# Side-chain preferences at a nanobody–CARD interface

The target is a CARD domain-containing protein from placental mammals (Eutheria), or one domain of it: TDKVLLEKRKLFIQAVNEGTINGLLDELLERKVLSREEMQIIIHQNPTDMKKARALIDSVVPKGHRACQICISYICDADAFLAEKIGLS

The binder is a nanobody (VHH) with the starting sequence: EVQLVESGGGLVQPGRSLTLSCAASGFDVEENAMGWYRQAPGKQRELVAAIRGRTINYADSVKGRFTISRDNAKNSIYLQMNSLRPEDTALYYCARRVLDPTGYLFAYWGQGTQVTVSS

Modelled complex:
């Protein structure tokens, strides 16, 4: 799943909207993939949605298979059109 | 045996309404991500509406006109299509959307039901 998320990085950054970014950040914090400090850095040091998306995905991918699975599962459940765009190979 | 059976298509005039139905067997619609796809002649199949738990998503082209719903007791999903336009003409598929363990999303769908919007 980390390889899939890395493979789809460009599409994720280009297609994700603010609502899904915020939902992802909340989910990843709740599931302890991100610390509160990491989340605050993503939110406050990245002024555009595209930069936030880049920081988010680049924070998650190195955390390994389980972290990436949590991210992908949230996208599939919450944003069907984004999941459709990034989930097919 | 897993089956998805679409019904309710037909020929209608622009501005009219149509309700599509999808009866599922072999799995529970309540526990699965479900959706409606459509394929116009010469075009790729596209997602129109999706439902998972309480979360619903629509394609921009149908927002405000189409409504997806689920009836867990009948193990069915529906697509209410209002204010139909000629560009809505397509073969409509009910689909079960599955995330495989490697992280790829797949859709499994039935034979489809034809909707034709023409004067």

Residues are numbered sequentially along each chain, not by an antibody scheme. All structures here are models, and every effect on binding is an estimate that no experiment has tested.

The site is largely helical. In the starting design, the binder's CDR2 meets the target between D77 and F81, while framework residues Y37 and L47 lie against target E84. CDR3 covers target I72, S73 and C76, reaching A80 and E84 through its R97, and V4 and E7 through its Y104. Every swap below is made in the binder, and each design is built on, and compared with, the best design so far.

## The CDR2 and CDR3 contacts

The first design combines R52L, Y58R, L99V and L105V. Binder R52 forms a salt bridge with target D77, Y58 grazes F81, L99 rests on I72 and S73, and L105 rests on C76. Once these swaps are made, the binder is predicted to hold the target far more loosely, so the start is retained. The variant has no reliable pose. Loss of the salt bridge is a plausible cause, but it cannot be separated from the other changes.

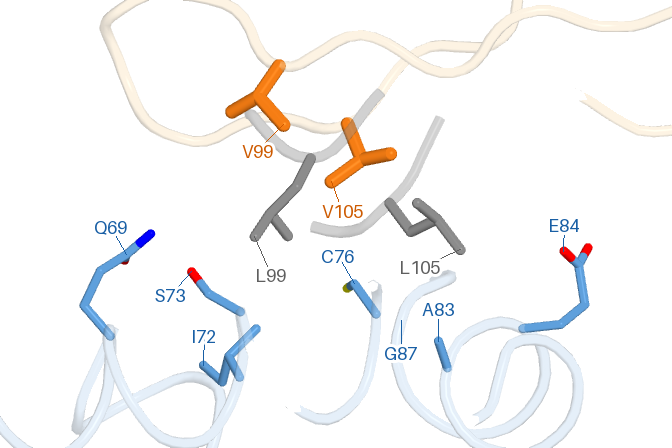
L105V and L99V overlaid on the earlier pose near target I72, S73 and C76, with old side chains gray, new ones orange and target residues blue. In every panel, a dashed line is a polar contact in that particular model; the text counts only contacts that most of the models share.

The next design carries A50Y, L99M, G103L and L105W. Besides the two leucines on target I72, S73 and C76, it replaces A50, close to target A80, and G103, close to target T1, V4 and I72. Applied to the start, the set is expected to disfavor binding strongly and is dropped. The model cannot place this binder with confidence. Added bulk may crowd the interface, though no single swap can be blamed.

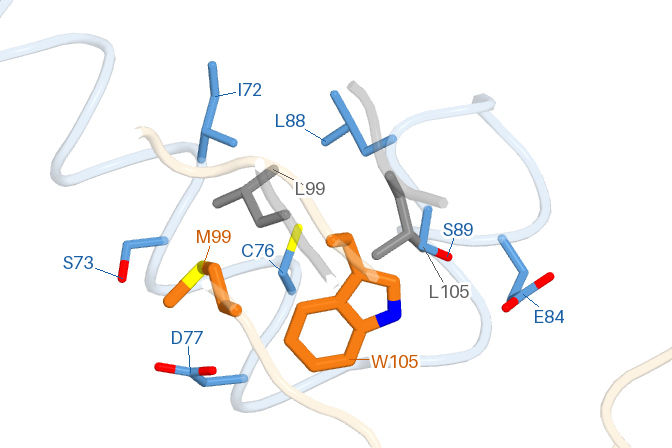
L105W and L99M beside target I72, S73, C76 and L88.

T55Y replaces a CDR2 threonine that lies against target A78. The predicted outcome, relative to the start, is a large gain, and Y55 is carried forward. The tyrosine covers target D77 as well as A78, while binder R97 moves its hydrogen bond from the backbone of target A80 to that of C76. The broad ring probably buries helix surface that threonine cannot reach.

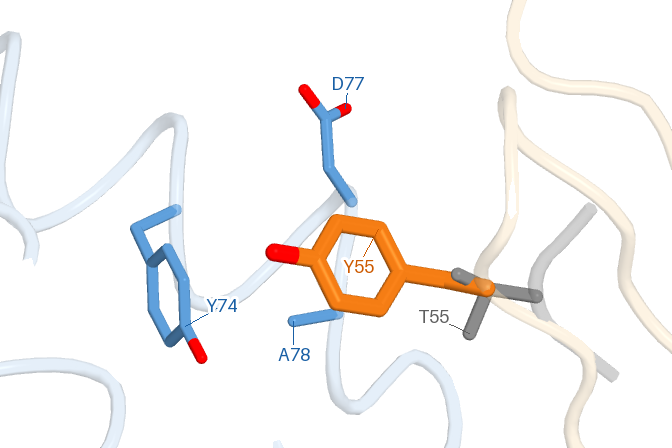
T55Y beside target Y74, D77 and A78.

N57D, Y58H, R97V and Y104H are then made together. Binder N57 hydrogen-bonds to the backbone of target A78 and A80, and Y58 skims F81. Binder R97 bonds to the C76 backbone and pairs with E84, while Y104 touches V4 and bonds to E7. As a result of these swaps, much of the predicted affinity is lost, and the T55Y design stands. No dependable pose emerges, but removing a positive charge and adding a negative one probably suits this acidic surface poorly.

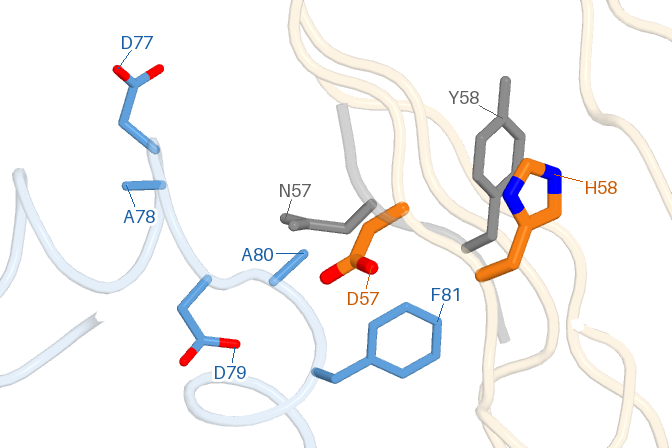
N57D and Y58H beside target A78, D79, A80 and F81.

## CDR3 along the target helix from Q69 to C76

D100Q alters an aspartate that only brushes target Q69. With this swap adopted, the modeled binder grips the target more tightly, and Q100 joins Y55 in the best design so far. The backbone of Q100 now hydrogen-bonds to target Q69, and binder Y104 takes over from L105 in packing against target L88. Since the new bond uses the main chain, the benefit may come from how the loop settles without the charge.

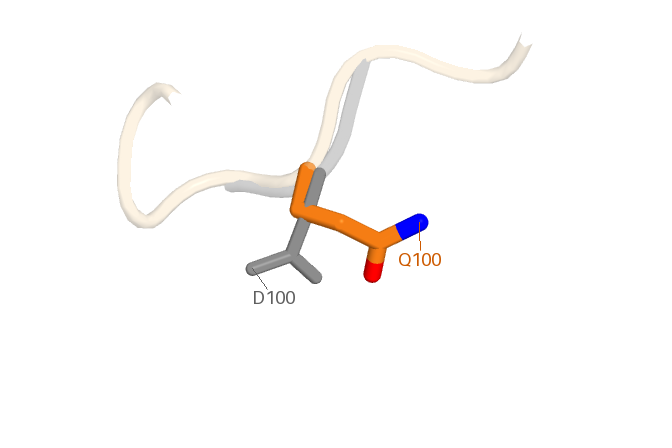
D100Q, with no target residue near enough to be drawn.

L99V shortens the leucine that rests on target I72 and S73. Applied to the best design so far, it is computed to be roughly binding-neutral, and leucine stays. Valine leans on target C76 instead, apparently trading one small hydrophobic contact for another of similar worth.

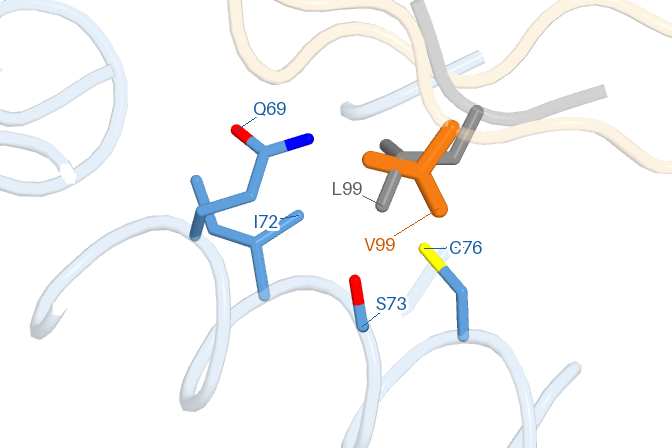
L99V beside target Q69, I72, S73 and C76.

R97H replaces the arginine that bonds to the backbone of target C76, lies against A80 and forms a salt bridge with E84. The predicted outcome is a loss, so arginine is kept. Histidine makes no lasting contact with the target, and binder N57 no longer packs against target A80, although Y104 picks up target K8. Shorter and mostly uncharged, histidine probably cannot span the distance that arginine does.

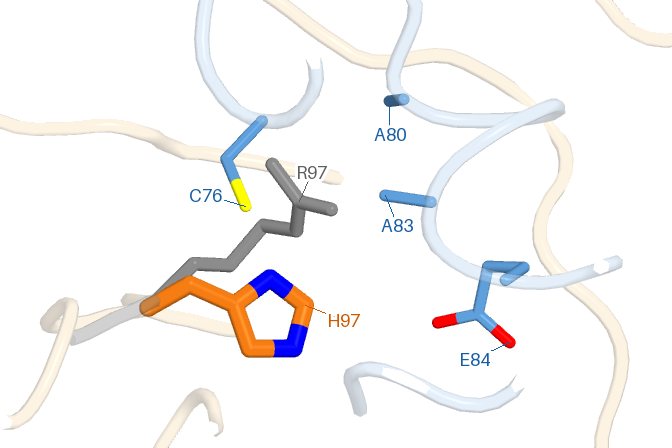
R97H beside target C76, A80, A83 and E84.

## The target's D77–F81 stretch and the middle of CDR3

R52N changes the CDR2 arginine that lies against target D77 and pairs with its charge. As a result, computed affinity falls steeply, and the swap is discarded. Asparagine still hydrogen-bonds to D77, but the salt bridge is gone, as are the bonds from binder R97 to target C76 and from binder Q100 to target Q69. The charge pair seems to anchor the binder in a way that a neutral hydrogen bond does not.

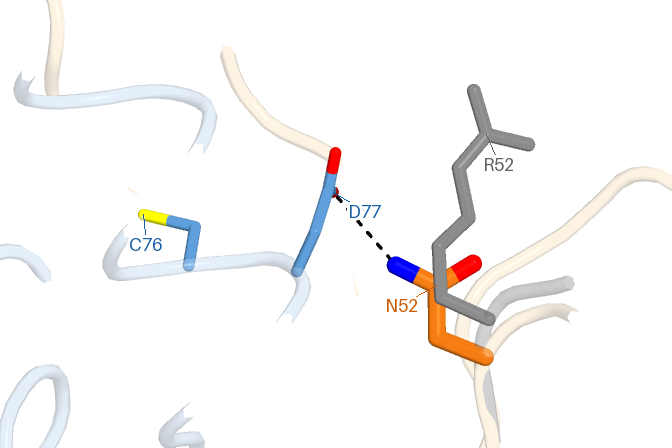
R52N beside target C76 and D77.

Another design joins N57L, T102H, G103F and L105I. Binder N57 bonds to the target backbone at A78 and A80, T102 and G103 lie near target V4, and L105 touches C76 and S89 while its backbone bonds to that of L88. With these swaps in place, the binder is expected to attach much more weakly, and none is kept. Its position on the target is uncertain. Leucine cannot make the side-chain hydrogen bonds of N57, which may be part of the cost.

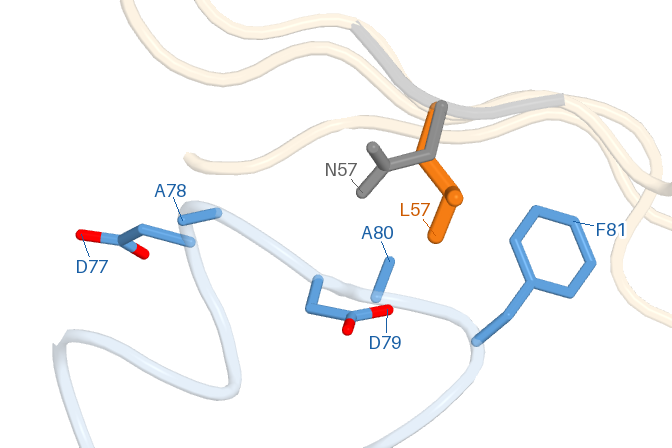
N57L overlaid on the earlier pose near target A78, A80 and F81.

Y55R, N57Q, Q100D and P101Y come next. Binder Y55 covers target D77 and A78, N57 holds the A78 and A80 backbone, Q100 bonds to Q69, and P101 grazes H65 and Q69. Applied together, the swaps strongly disfavor binding in the model and are set aside. Q57 preserves the backbone bonds and Y101 makes only glancing contact, but R55 loses target D77 and D100 loses Q69. Giving up Y55 and Q100, each favorable when introduced alone, probably contributes.

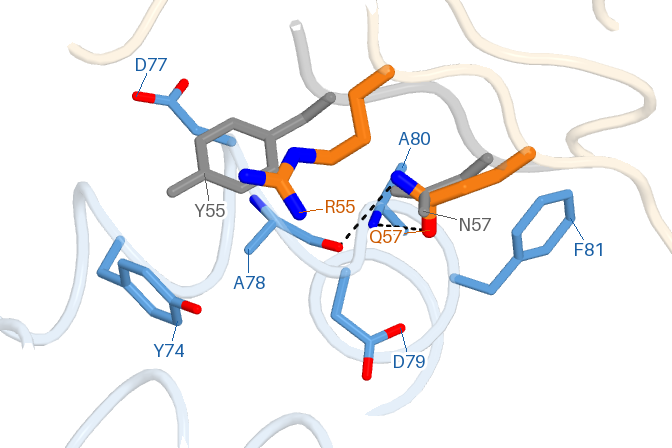
N57Q and Y55R beside target D77, A78, A80 and F81.

N57T changes only the asparagine, which bonds to the backbone of target A78 and A80 and rests against A80 and F81. Against the best design so far, the computed outcome is a loss, and N57 remains. Threonine keeps the F81 contact but not the hydrogen bonds, which suggests that its short hydroxyl side chain cannot stand in for an amide here.

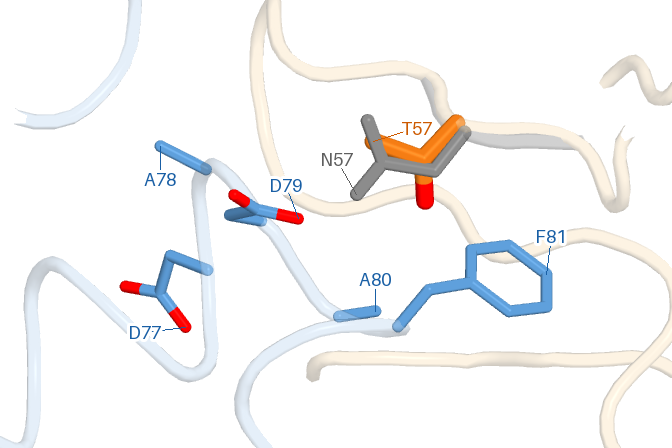
N57T beside target A78, A80 and F81.

P101D replaces the proline that lightly touches target H65 and Q69. As a result, predicted affinity is neither clearly gained nor lost, and the swap is not taken up. Aspartate likewise only skims target T1, H65 and Q69, as would be expected of a tolerant position at the rim.

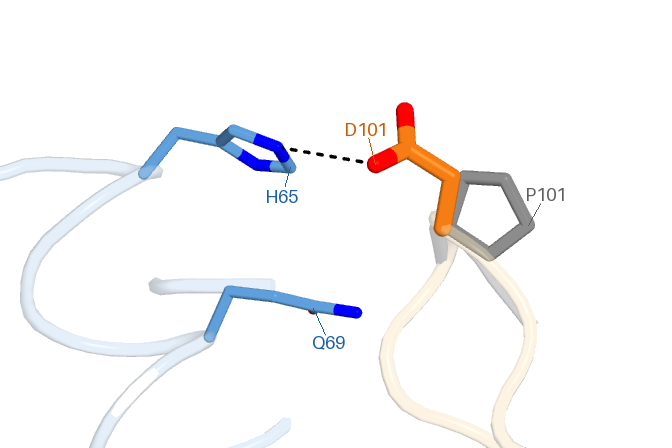
P101D beside target H65 and Q69.

R52Y, N57F, G103A and L105M are made as a set. Binder R52 pairs with target D77, N57 bonds to the A78 and A80 backbone, G103 sits near I72 and its surroundings, and L105 meets C76, L88 and S89. Once so altered, the binder is predicted to bind far more loosely, and the set is dropped. There is no trustworthy pose to inspect, but both CDR2 swaps remove polar interactions that the single swaps suggest are important.

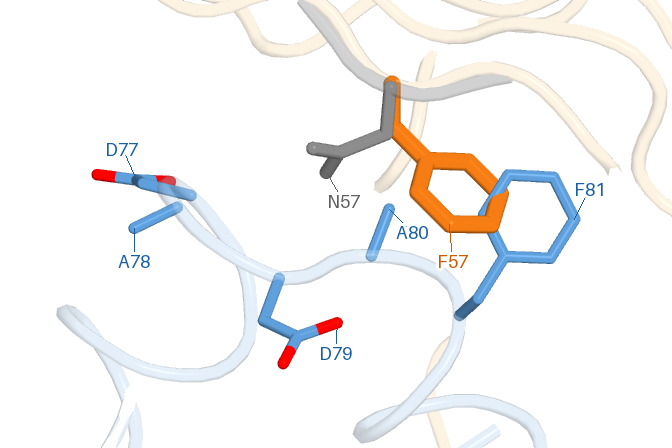
N57F overlaid on the earlier pose near target A78, A80 and F81.

The following design has D28I, Y55L, P101Y and T102D. Binder D28, in CDR1, has no stable target contact, whereas Y55 covers target D77 and A78, P101 brushes H65 and Q69, and T102 brushes V4. Applied to the best design so far, the combination is expected to disfavor binding and is not kept. L55 touches the same residues as tyrosine, Y101 settles against target H65, and I28 and D102 contribute little or no contact. These contacts do not explain the loss.

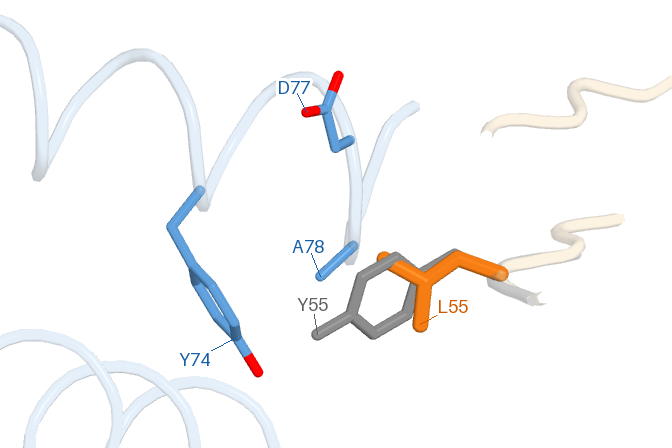
Y55L beside target Y74, D77 and A78.

## CDR3 near target I72 and H65

L99Y puts an aromatic ring in place of the leucine on target I72 and S73. The modeled outcome is a large loss, so leucine again stays. Tyrosine retains I72 but not S73, and neighboring binder Q100 loses its backbone bond to target Q69. Given that valine is tolerated, the ring is probably too large for this space and displaces the loop.

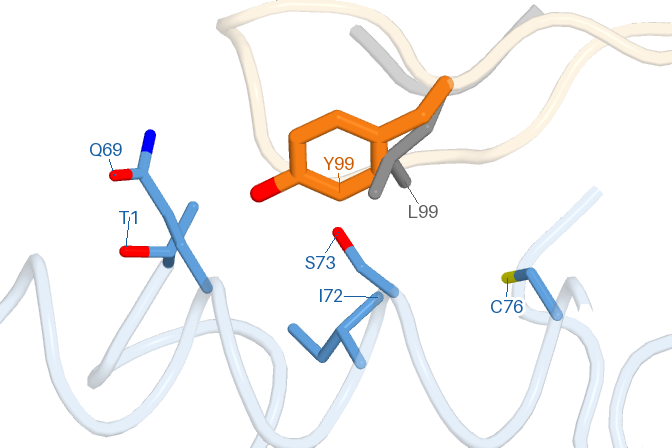
L99Y beside target Q69, I72, S73 and C76.

D28A, P101Y, F106K and A107L change peripheral residues. Binder P101 grazes target H65 and Q69, and the other three make no persistent contact. As a result of these swaps, predicted affinity is gained, and all four are carried forward. Y101 rests on target H65, L107 just reaches S89, and A28 and K106 have no steady partner. Target E84 loses its hydrogen bond with binder Y37 and its salt bridge with R97. The contacts offer no clear explanation, and no one swap can be credited.

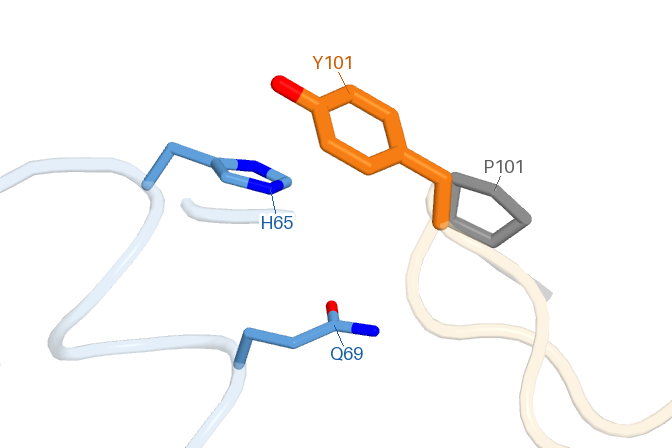
P101Y beside target H65 and Q69.

Y101D then replaces the tyrosine lying on target H65. With aspartate there, the binder is computed to bind about as before, and Y101 is retained. D101 only brushes target T1, H65 and Q69. The ring's contact therefore seems to be worth little, and is unlikely to account for the preceding gain by itself.

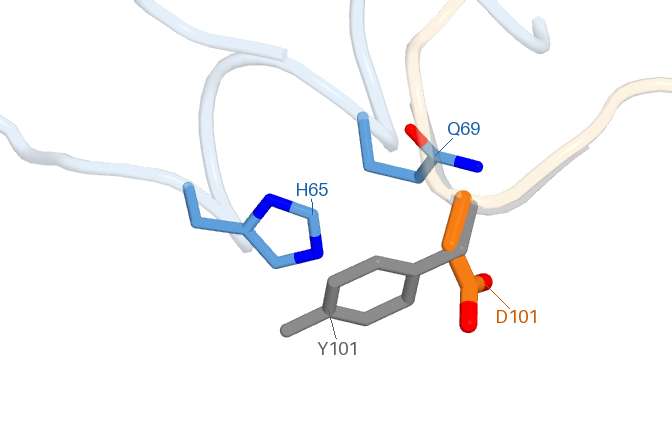
Y101D beside target H65 and Q69.

## The patches around target F81 and V4

N57Y, Y58W, A59Y and T102S fall mostly in CDR2. Binder N57 bonds to the target backbone and lies against D79, A80 and F81, while A59 rests on F81, Y58 skims it, and T102 is near target T1 and V4. Applied to the best design so far, the swaps are predicted to disfavor binding heavily and are rejected. The model finds no convincing pose. Lost hydrogen bonds and crowding around F81 are both possible causes.

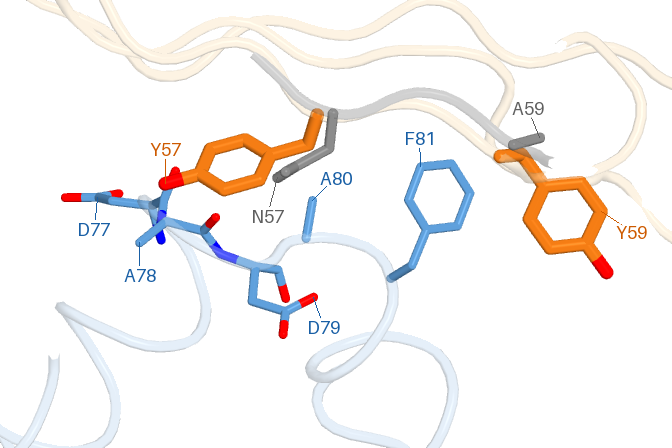
N57Y and A59Y overlaid on the earlier pose near target D79, A80 and F81.

A33Q, N57L, T102V and Y104L span all three loops. Binder A33 lies near target D77, N57 holds the A78 and A80 backbone, T102 grazes T1 and V4, and Y104 touches V4 and L88 while bonding to E7. The expected outcome is a large loss, and the best design so far is unchanged. The binder's placement is unresolved, but both leucines remove hydrogen-bonding groups, which plausibly contributes.

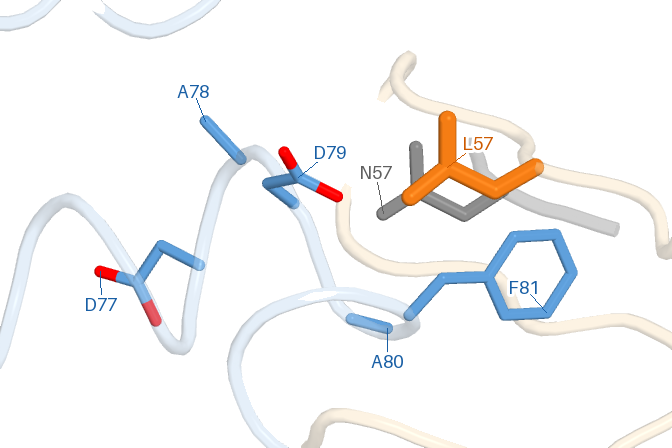
N57L beside target A78, D79, A80 and F81.

## The interface as a whole

The best design overall carries D28A, T55Y, D100Q, P101Y, F106K and A107L. Its interface is modeled with confidence, and it is predicted to bind far better than the start.

Its sequence is: EVQLVESGGGLVQPGRSLTLSCAASGFAVEENAMGWYRQAPGKQRELVAAIRGRYINYADSVKGRFTISRDNAKNSIYLQMNSLRPEDTALYYCARRVLQYTGYLKLYWGQGTQVTVSS

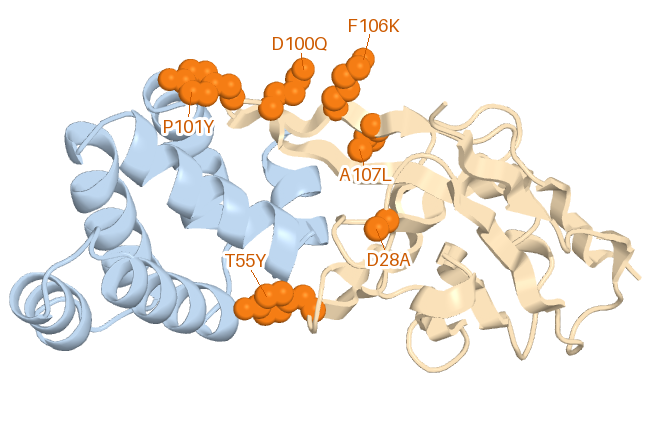
The final complex, with the target pale blue, the binder pale orange and side chains that differ from the start shown as orange spheres.

The predictions favor a CDR2 closely matched to the target's D77–F81 stretch. That means arginine at binder position 52 for the charge of D77, tyrosine at 55 to cover D77 and A78, and an amide at 57, here asparagine, for the backbone of A78 and A80. Binder L47 and A59 also rest on target F81, though neither is tested alone.

In CDR3, they favor a long arginine at 97 that reaches the target's C76 backbone, a modest aliphatic side chain such as leucine or valine at 99, and glutamine over aspartate at 100. Binder Y104 meets target V4, E7 and L88, and L105 meets C76, L88 and S89, but the case for keeping them rests on combined swaps. Position 101 accepts proline, tyrosine or aspartate. The changes the models argue against are losing the charge at 52, losing the amide at 57, shortening the reach of 97 and placing a bulky ring at 99.